Tuning a nanobody against a NifU domain protein

The target is a NIF system FeS cluster assembly NifU C-terminal domain-containing protein from Actinomycetes, or possibly one domain of it. Its site is mostly helical, with a hydrophobic patch, a short loop and several acidic side chains.

Target sequence: MSSIREDVENALDGLRQGFQADGADLTVEEATESQVTLRLVGSDETCWECIVAPAQLRDVVGSVLHDSIGSQPSVEVIDPRSDQ

Starting nanobody: QWQLVESGGGLVQAGGSLRLSCTASGFTVSDRAMAWYRQTAGNEREWVAFILRNGFIAYAKSVKGRFTISRDNAKNTVYLQMNSLKPEDTAVYYCATSRGNILPNEALLYWGQGTPVTVSS

Predicted complex (target, then binder):
Amino acid sequence: MSSIREDVENALDGLRQGFQADGADLTVEEATESQVTLRLVGSDETCWECIVAPAQLRDVVGSVLHDSIGSQPSVEVIDPRSDQ
Amino acid sequence: QWQLVESGGGLVQAGGSLRLSCTASGFTVSDRAMAWYRQTAGNEREWVAFILRNGFIAYAKSVKGRFTISRDNAKNTVYLQMNSLKPEDTAVYYCATSRGNILPNEALLYWGQGTPVTVSS
């Protein structure tokens, strides 16, 4: 029974469907009451230019999760484009 | 070819409301992500709200609870209802879309011409 992880996955379902349509995904690496870590994943066939810039992506995800998760966890997004 | 035409901007007193419209041609607004951005003098455009093809909606923190994005498929139009306006909301508001299913970075978006909004104190 993982209520916090399930809550995070449910909150992101609509957004993830958008990523999946562009050949990408936003997967949950860690979900606790104090910390949520997501990973943007894709392949060499993913339209990386079709995906919002890393700073905007973090803002969007943070807004979505803070609306849904009462504990207001810290949110991180592991984005392969921002490892430069 | 794709066109986006914004309208509804103007001068309004703080605390007031405006409804912006973005009418699309060349594509159907429900088939792709649509967004509103805004730009103040001397700054880069900032994201305000978007609505994805599947109806998923998100807002920037600065406007959440005050602004509402919606779409009317019969009119091929996206709206931004702006309530409880503050002087800080003064900007040129732009409607945007892309050929992808979610919004790309700013450089890949199709933009309208913008509609200026001024909120006086």

Every structure and binding effect described here is computed rather than measured. Residues are numbered sequentially along each chain, not by an antibody scheme.

At the start, the nanobody's CDR2 lies against target Leu15, Val60 and Val64, while CDR3 reaches target Phe19, Asp22 and the stretch from Glu49 to Val52. From the framework, Tyr37 hydrogen-bonds to target Gln56, and Lys64 forms a salt bridge with target Asp67. Each variant adds nanobody mutations to the incumbent, the best design so far.

What happens with N54L in CDR2 and I102F in CDR3?

Prediction: The pair is predicted to impair binding. Binder Asn54 hydrogen-bonds to target Gln17 and the Gly14 backbone, which a leucine side chain cannot do. Binder Ile102 rests against target Gly18, Phe19 and Ile51. The variant has no reliable pose, so its new contacts are unknown.

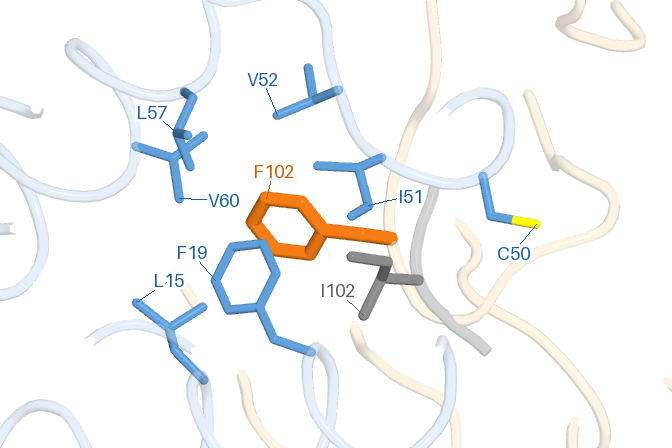
I102F, with the old side chain gray, the new one orange and target residues, including Phe19, Ile51 and Val52, blue. Only one of the repeated predictions is pictured each time, with dashes for its possible hydrogen bonds; only those that persist from model to model count as bonds in the text.

How do N54E and I102Y fare at the same positions?

Prediction: They too are predicted to impair binding, and no trustworthy complex emerges. Glutamate lacks asparagine's hydrogen-bond donor, and tyrosine brings a large ring and a hydroxyl to a hydrophobic contact. Either could be responsible.

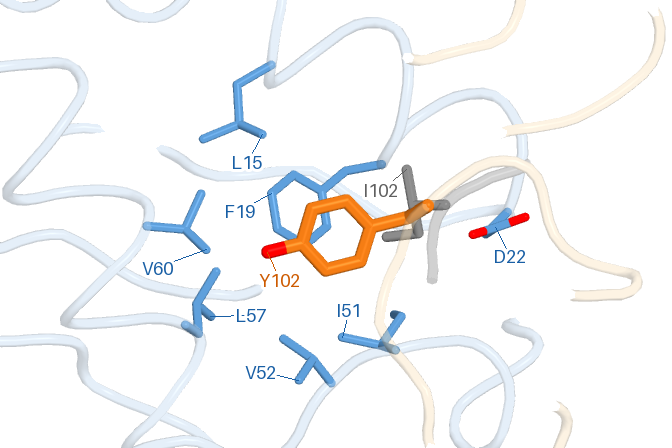
I102Y among target Phe19, Asp22, Ile51 and Val52.

What if N54L is paired with I102L?

Prediction: Impaired binding is again predicted, with the placement uncertain. Leucine keeps isoleucine's size and changes its branching, but the simultaneous loss of the binder's Asn54 amide leaves open whether that shape matters.

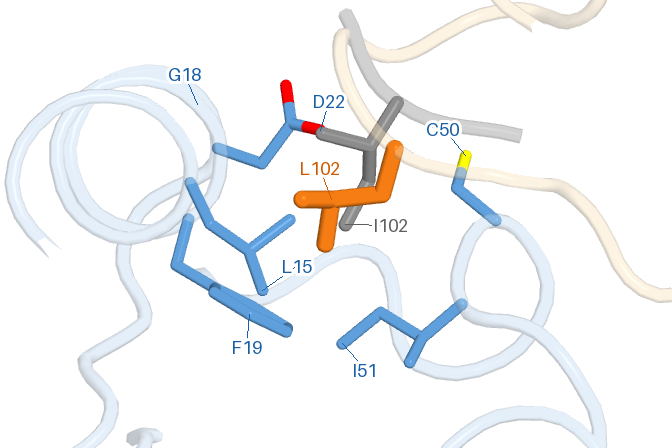
I102L beside target Gly18, Phe19 and Ile51.

What do L52N in CDR2 and L108Y in CDR3 do?

Prediction: These mutations are predicted to impair binding. In the incumbent, Leu52 meets target Leu15 and Leu108 meets target Glu49. The new contacts cannot be established, though a polar asparagine is plausibly a poor partner for a leucine.

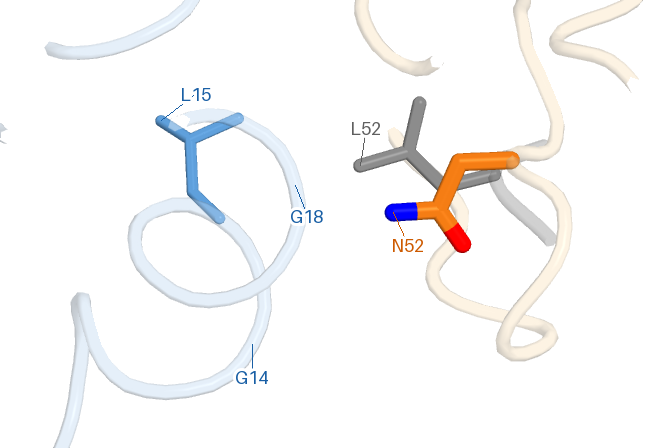
L52N near target Gly14, Leu15 and Gly18.

How does CDR3 respond to N101F and I102F?

Prediction: The adjacent phenylalanines are predicted to impair binding. Binder Asn101 lies against target Ala21 and Asp22, and its side chain hydrogen-bonds to the latter. Losing that bond or crowding the loop might explain the result, but there is no dependable pose to check.

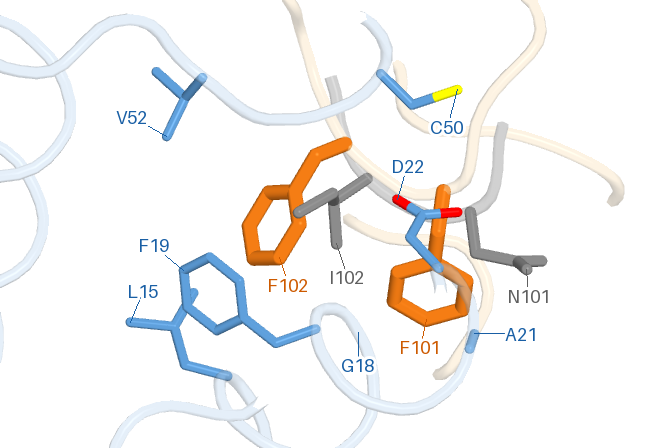
N101F and I102F with target Phe19, Ala21 and Asp22.

What about N101R with P104F, also in CDR3?

Prediction: This variant is predicted to impair binding, so the starting design is still the incumbent. Arginine could in principle pair with target Asp22, while phenylalanine replaces a rigid proline resting on target Cys50. The model is too uncertain to show what either does.

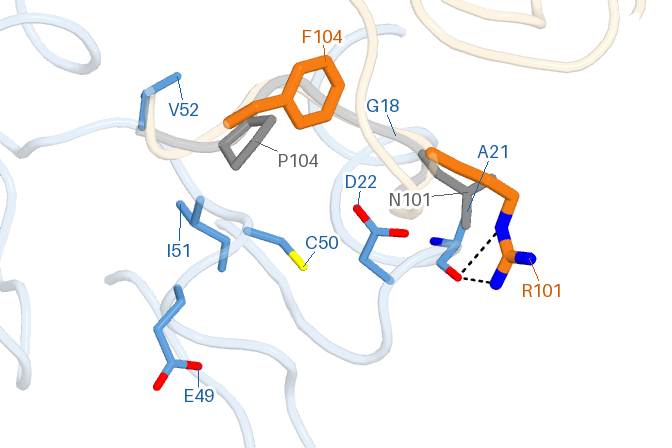
N101R and P104F with target Asp22, Cys50 and Ile51.

What follows from F56V in CDR2 and P104S?

Prediction: The combination is predicted to improve binding and becomes the incumbent. Binder Phe56 covers target Gly14, Leu15 and Val64, whereas valine only grazes Ala11 and Val64. Serine trades proline's contact with target Cys50 for a light brush along Cys50 to Val52. Elsewhere, binder Phe50 and Ala58 gain contact with target Val64, binder Asn101 exchanges target Ala21 for Gly18, and binder Asn54 loses its hydrogen bonds. The changes may let neighbouring residues settle better, though neither mutation can be credited alone.

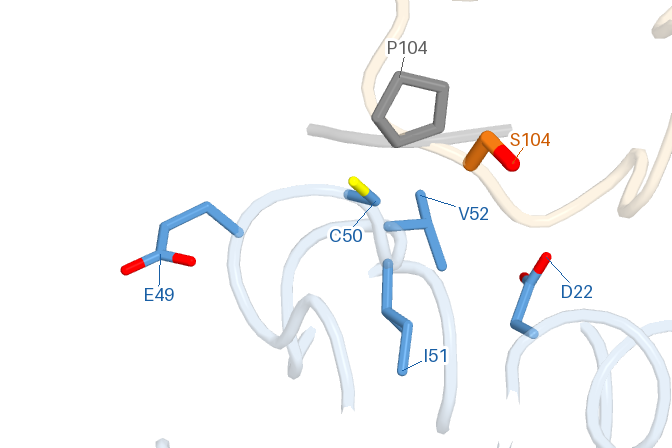
P104S beside target Cys50, Ile51 and Val52.

What is the effect of N101K and L103W in CDR3?

Prediction: They are predicted to impair binding severely. The incumbent's Leu103 nestles among target Leu15, Phe19, Val52 and Val60, and bonds backbone to backbone with Val52. Tryptophan may be too large there, while lysine replaces the asparagine bonded to target Asp22. Neither new side chain can be placed with confidence.

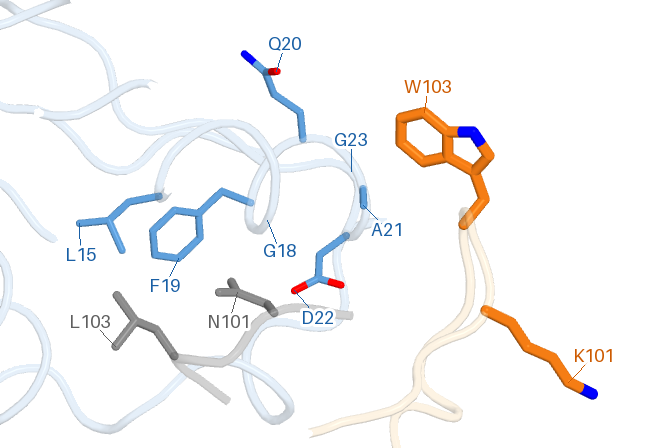
N101K and L103W, laid onto the earlier design's pose, near target Leu15, Phe19 and Asp22.

How do L52K and L103Q compare with the incumbent?

Prediction: A large impairment of binding is predicted, with no reliable pose. Binder Leu52 sits on target Gly14 and Leu15, and binder Leu103 occupies the hydrophobic patch. Burying charged or polar groups in their place is probably costly.

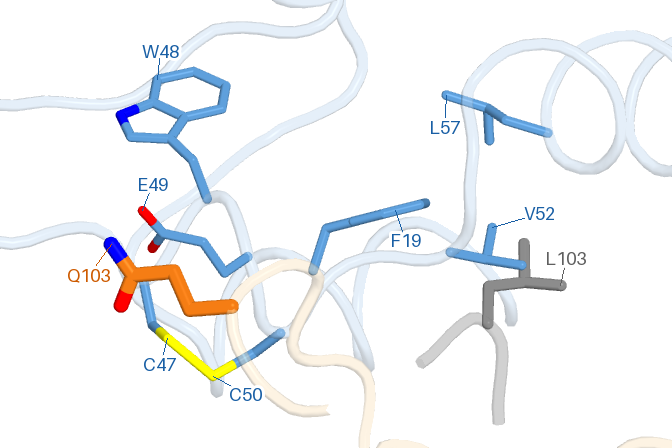
L103Q, overlaid on the earlier design's pose, with target Phe19, Cys50 and Val52.

What comes of I57L in CDR2 and S104R?

Prediction: This pair is predicted to improve binding, and both mutations are carried forward. Binder residue 57 stays peripheral, now skimming target Val64 as well as Asp67. Where serine only brushes the target loop, Arg104 forms a salt bridge with target Asp22, a plausible source of the gain that is not tested alone. Binder Val56 takes over contact with target Val64 from binder Phe50 and Ala58, and binder Asn101 loses its bond to target Asp22.

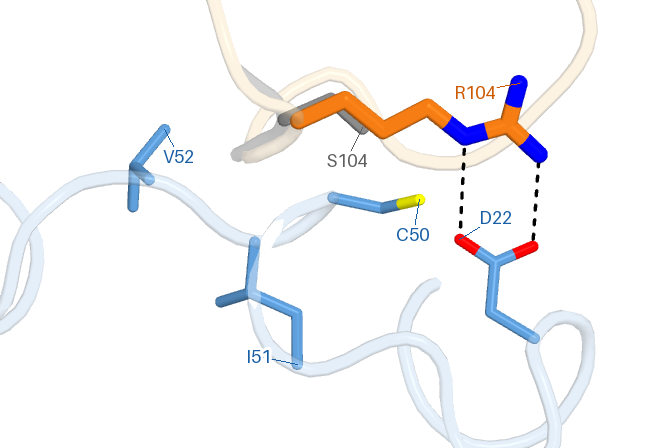
S104R with target Asp22, Cys50, Ile51 and Val52.

Where do A58L in CDR2 and N105G in CDR3 lead?

Prediction: Together they are predicted to improve binding, giving a new incumbent. Binder Ala58 scarcely reaches the target, but leucine presses against target Leu15 and Val64, perhaps filling spare hydrophobic space. Glycine gives up asparagine's packing against target Cys50 while keeping the backbone hydrogen bond. Binder Trp47 gains a hydrogen bond to target Asp59 and contact with Ser63, while binder Phe50 and Val56 lose their packing against target Leu15 and Val64, respectively.

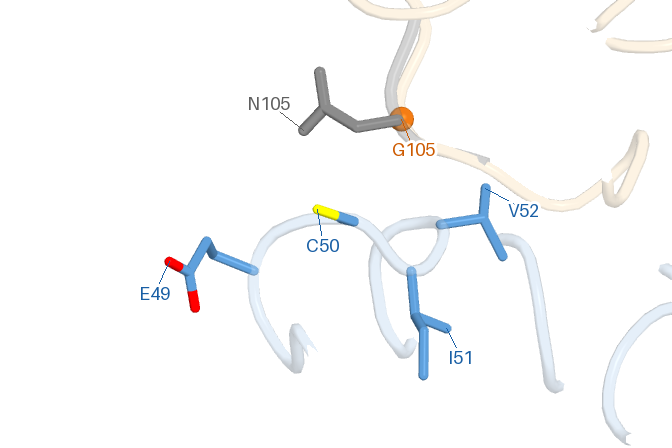
N105G beside target Glu49, Cys50, Ile51 and Val52.

What happens with N54A and R104W?

Prediction: The variant is predicted to impair binding greatly, and its pose is unresolved. Binder Asn54 now only skirts target Asp13, Gly14 and Gln17, so the likelier cause is tryptophan, which cannot keep the salt bridge to target Asp22.

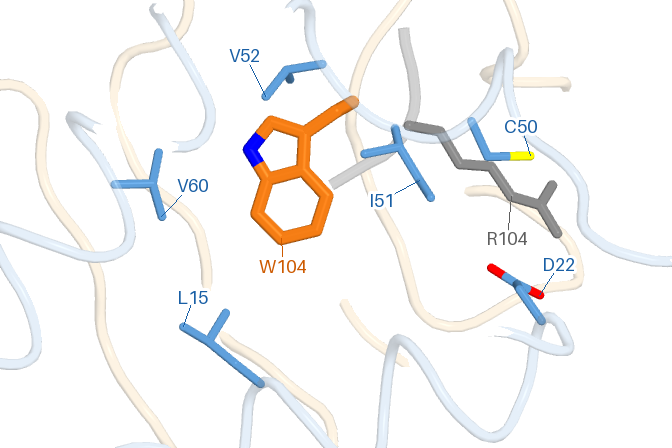
R104W with target Asp22, Cys50 and Val52.

How about N54R with G105Q?

Prediction: These are predicted to impair binding sharply. Binder Arg54 hardly meets target Gln17. Binder Gln105 keeps the backbone bond to target Cys50, adds packing there and hydrogen-bonds to the target's Glu49 backbone. The contacts do not explain the loss.

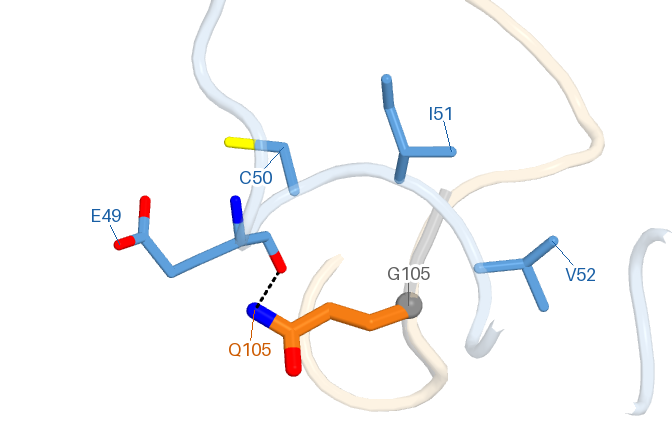
G105Q next to target Glu49 and Cys50.

What do G100H and L103Y do in CDR3?

Prediction: Much weaker binding is predicted, with no credible placement. Binder Gly100 is only at the fringe of target Asp22, while binder Leu103 fits against target Phe19, Val52 and Val60. Tyrosine may be too bulky or polar for that spot, and histidine may restrict the loop's shape.

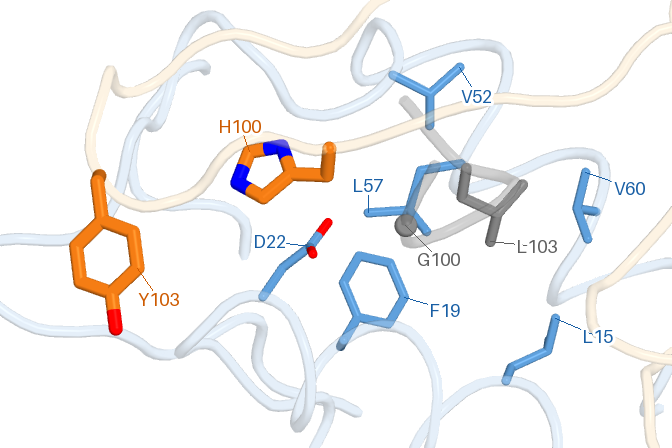
G100H and L103Y, laid onto the earlier design's pose, with target Phe19, Asp22 and Val52.

What results from L58A and L108V?

Prediction: The two are predicted to impair binding substantially. The pose shifts, and binder Ala58 meets target Val60 in place of leucine's Leu15 and Val64. Binder Leu108 leans on target Cys50, but valine finds no lasting contact. Binder Trp47 also loses target Asp59 and Ser63, and binder Leu52 loses target Gly14. The reach of one or both leucines may help hold the orientation.

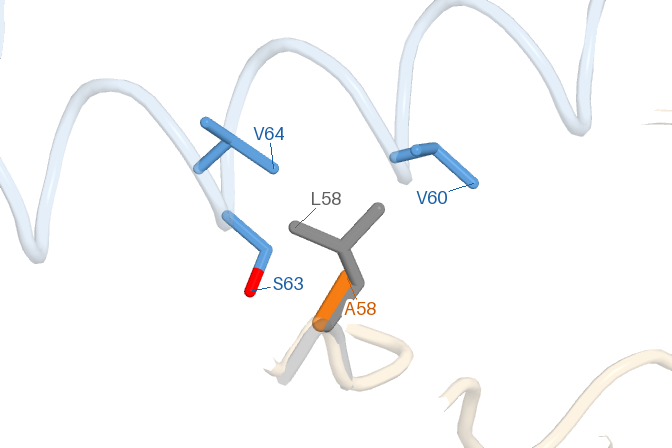
L58A, with the old binder laid onto the new pose, near target Val60, Ser63 and Val64.

How do R104M and L108K fare?

Prediction: They are predicted to impair binding heavily, so the incumbent stands. Methionine has no charge to pair with target Asp22, and lysine puts a charge where leucine contacts target Cys50. Both explanations are inferences, since the variant has no settled pose.

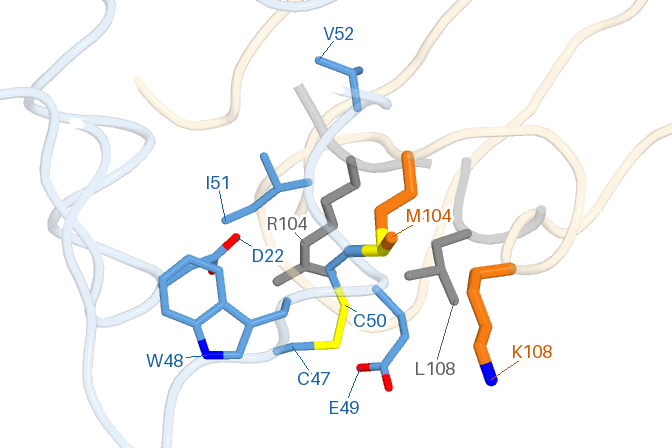
R104M and L108K with target Asp22, Glu49 and Cys50.

The best design overall carries F56V, I57L, A58L, P104R (by way of serine) and N105G. It is predicted to bind far better than the start, with moderate confidence in the modelled interface.

Final nanobody: QWQLVESGGGLVQAGGSLRLSCTASGFTVSDRAMAWYRQTAGNEREWVAFILRNGVLLYAKSVKGRFTISRDNAKNTVYLQMNSLKPEDTAVYYCATSRGNILRGEALLYWGQGTPVTVSS

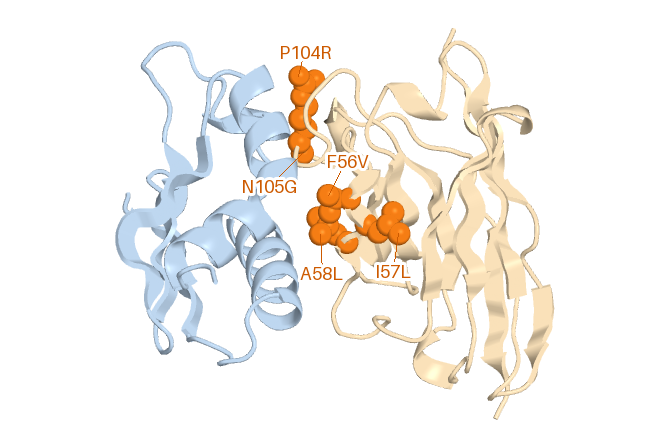
The final complex, with the target pale blue, the binder pale orange and side chains that differ from the start as orange spheres.

What does this target want from a binder?

The predictions favor medium-sized aliphatic side chains on its hydrophobic surface: binder Leu52 on target Gly14 and Leu15, Leu58 on target Leu15 and Val64, Leu103 on target Phe19, Val52 and Val60, and Leu108 on target Cys50. They also favor Arg104 opposite target Asp22, and keep backbone bonds from binder Leu103 and Gly105 to target Val52 and Cys50. Binder Tyr37, Trp47, Phe50 and Lys64 engage the target helix from Gln56 to Asp67, though no variant tests them.

The predictions disfavor variants with aromatics at binder positions 102 to 104, polar replacements for the leucines at 52, 103 and 108, or shorter side chains at 58 and 108. Positive charge near target Asp22 is not enough in itself, since variants placing it at binder position 101 fare worse. Because the mutations all come in pairs, these single-position preferences remain inferences.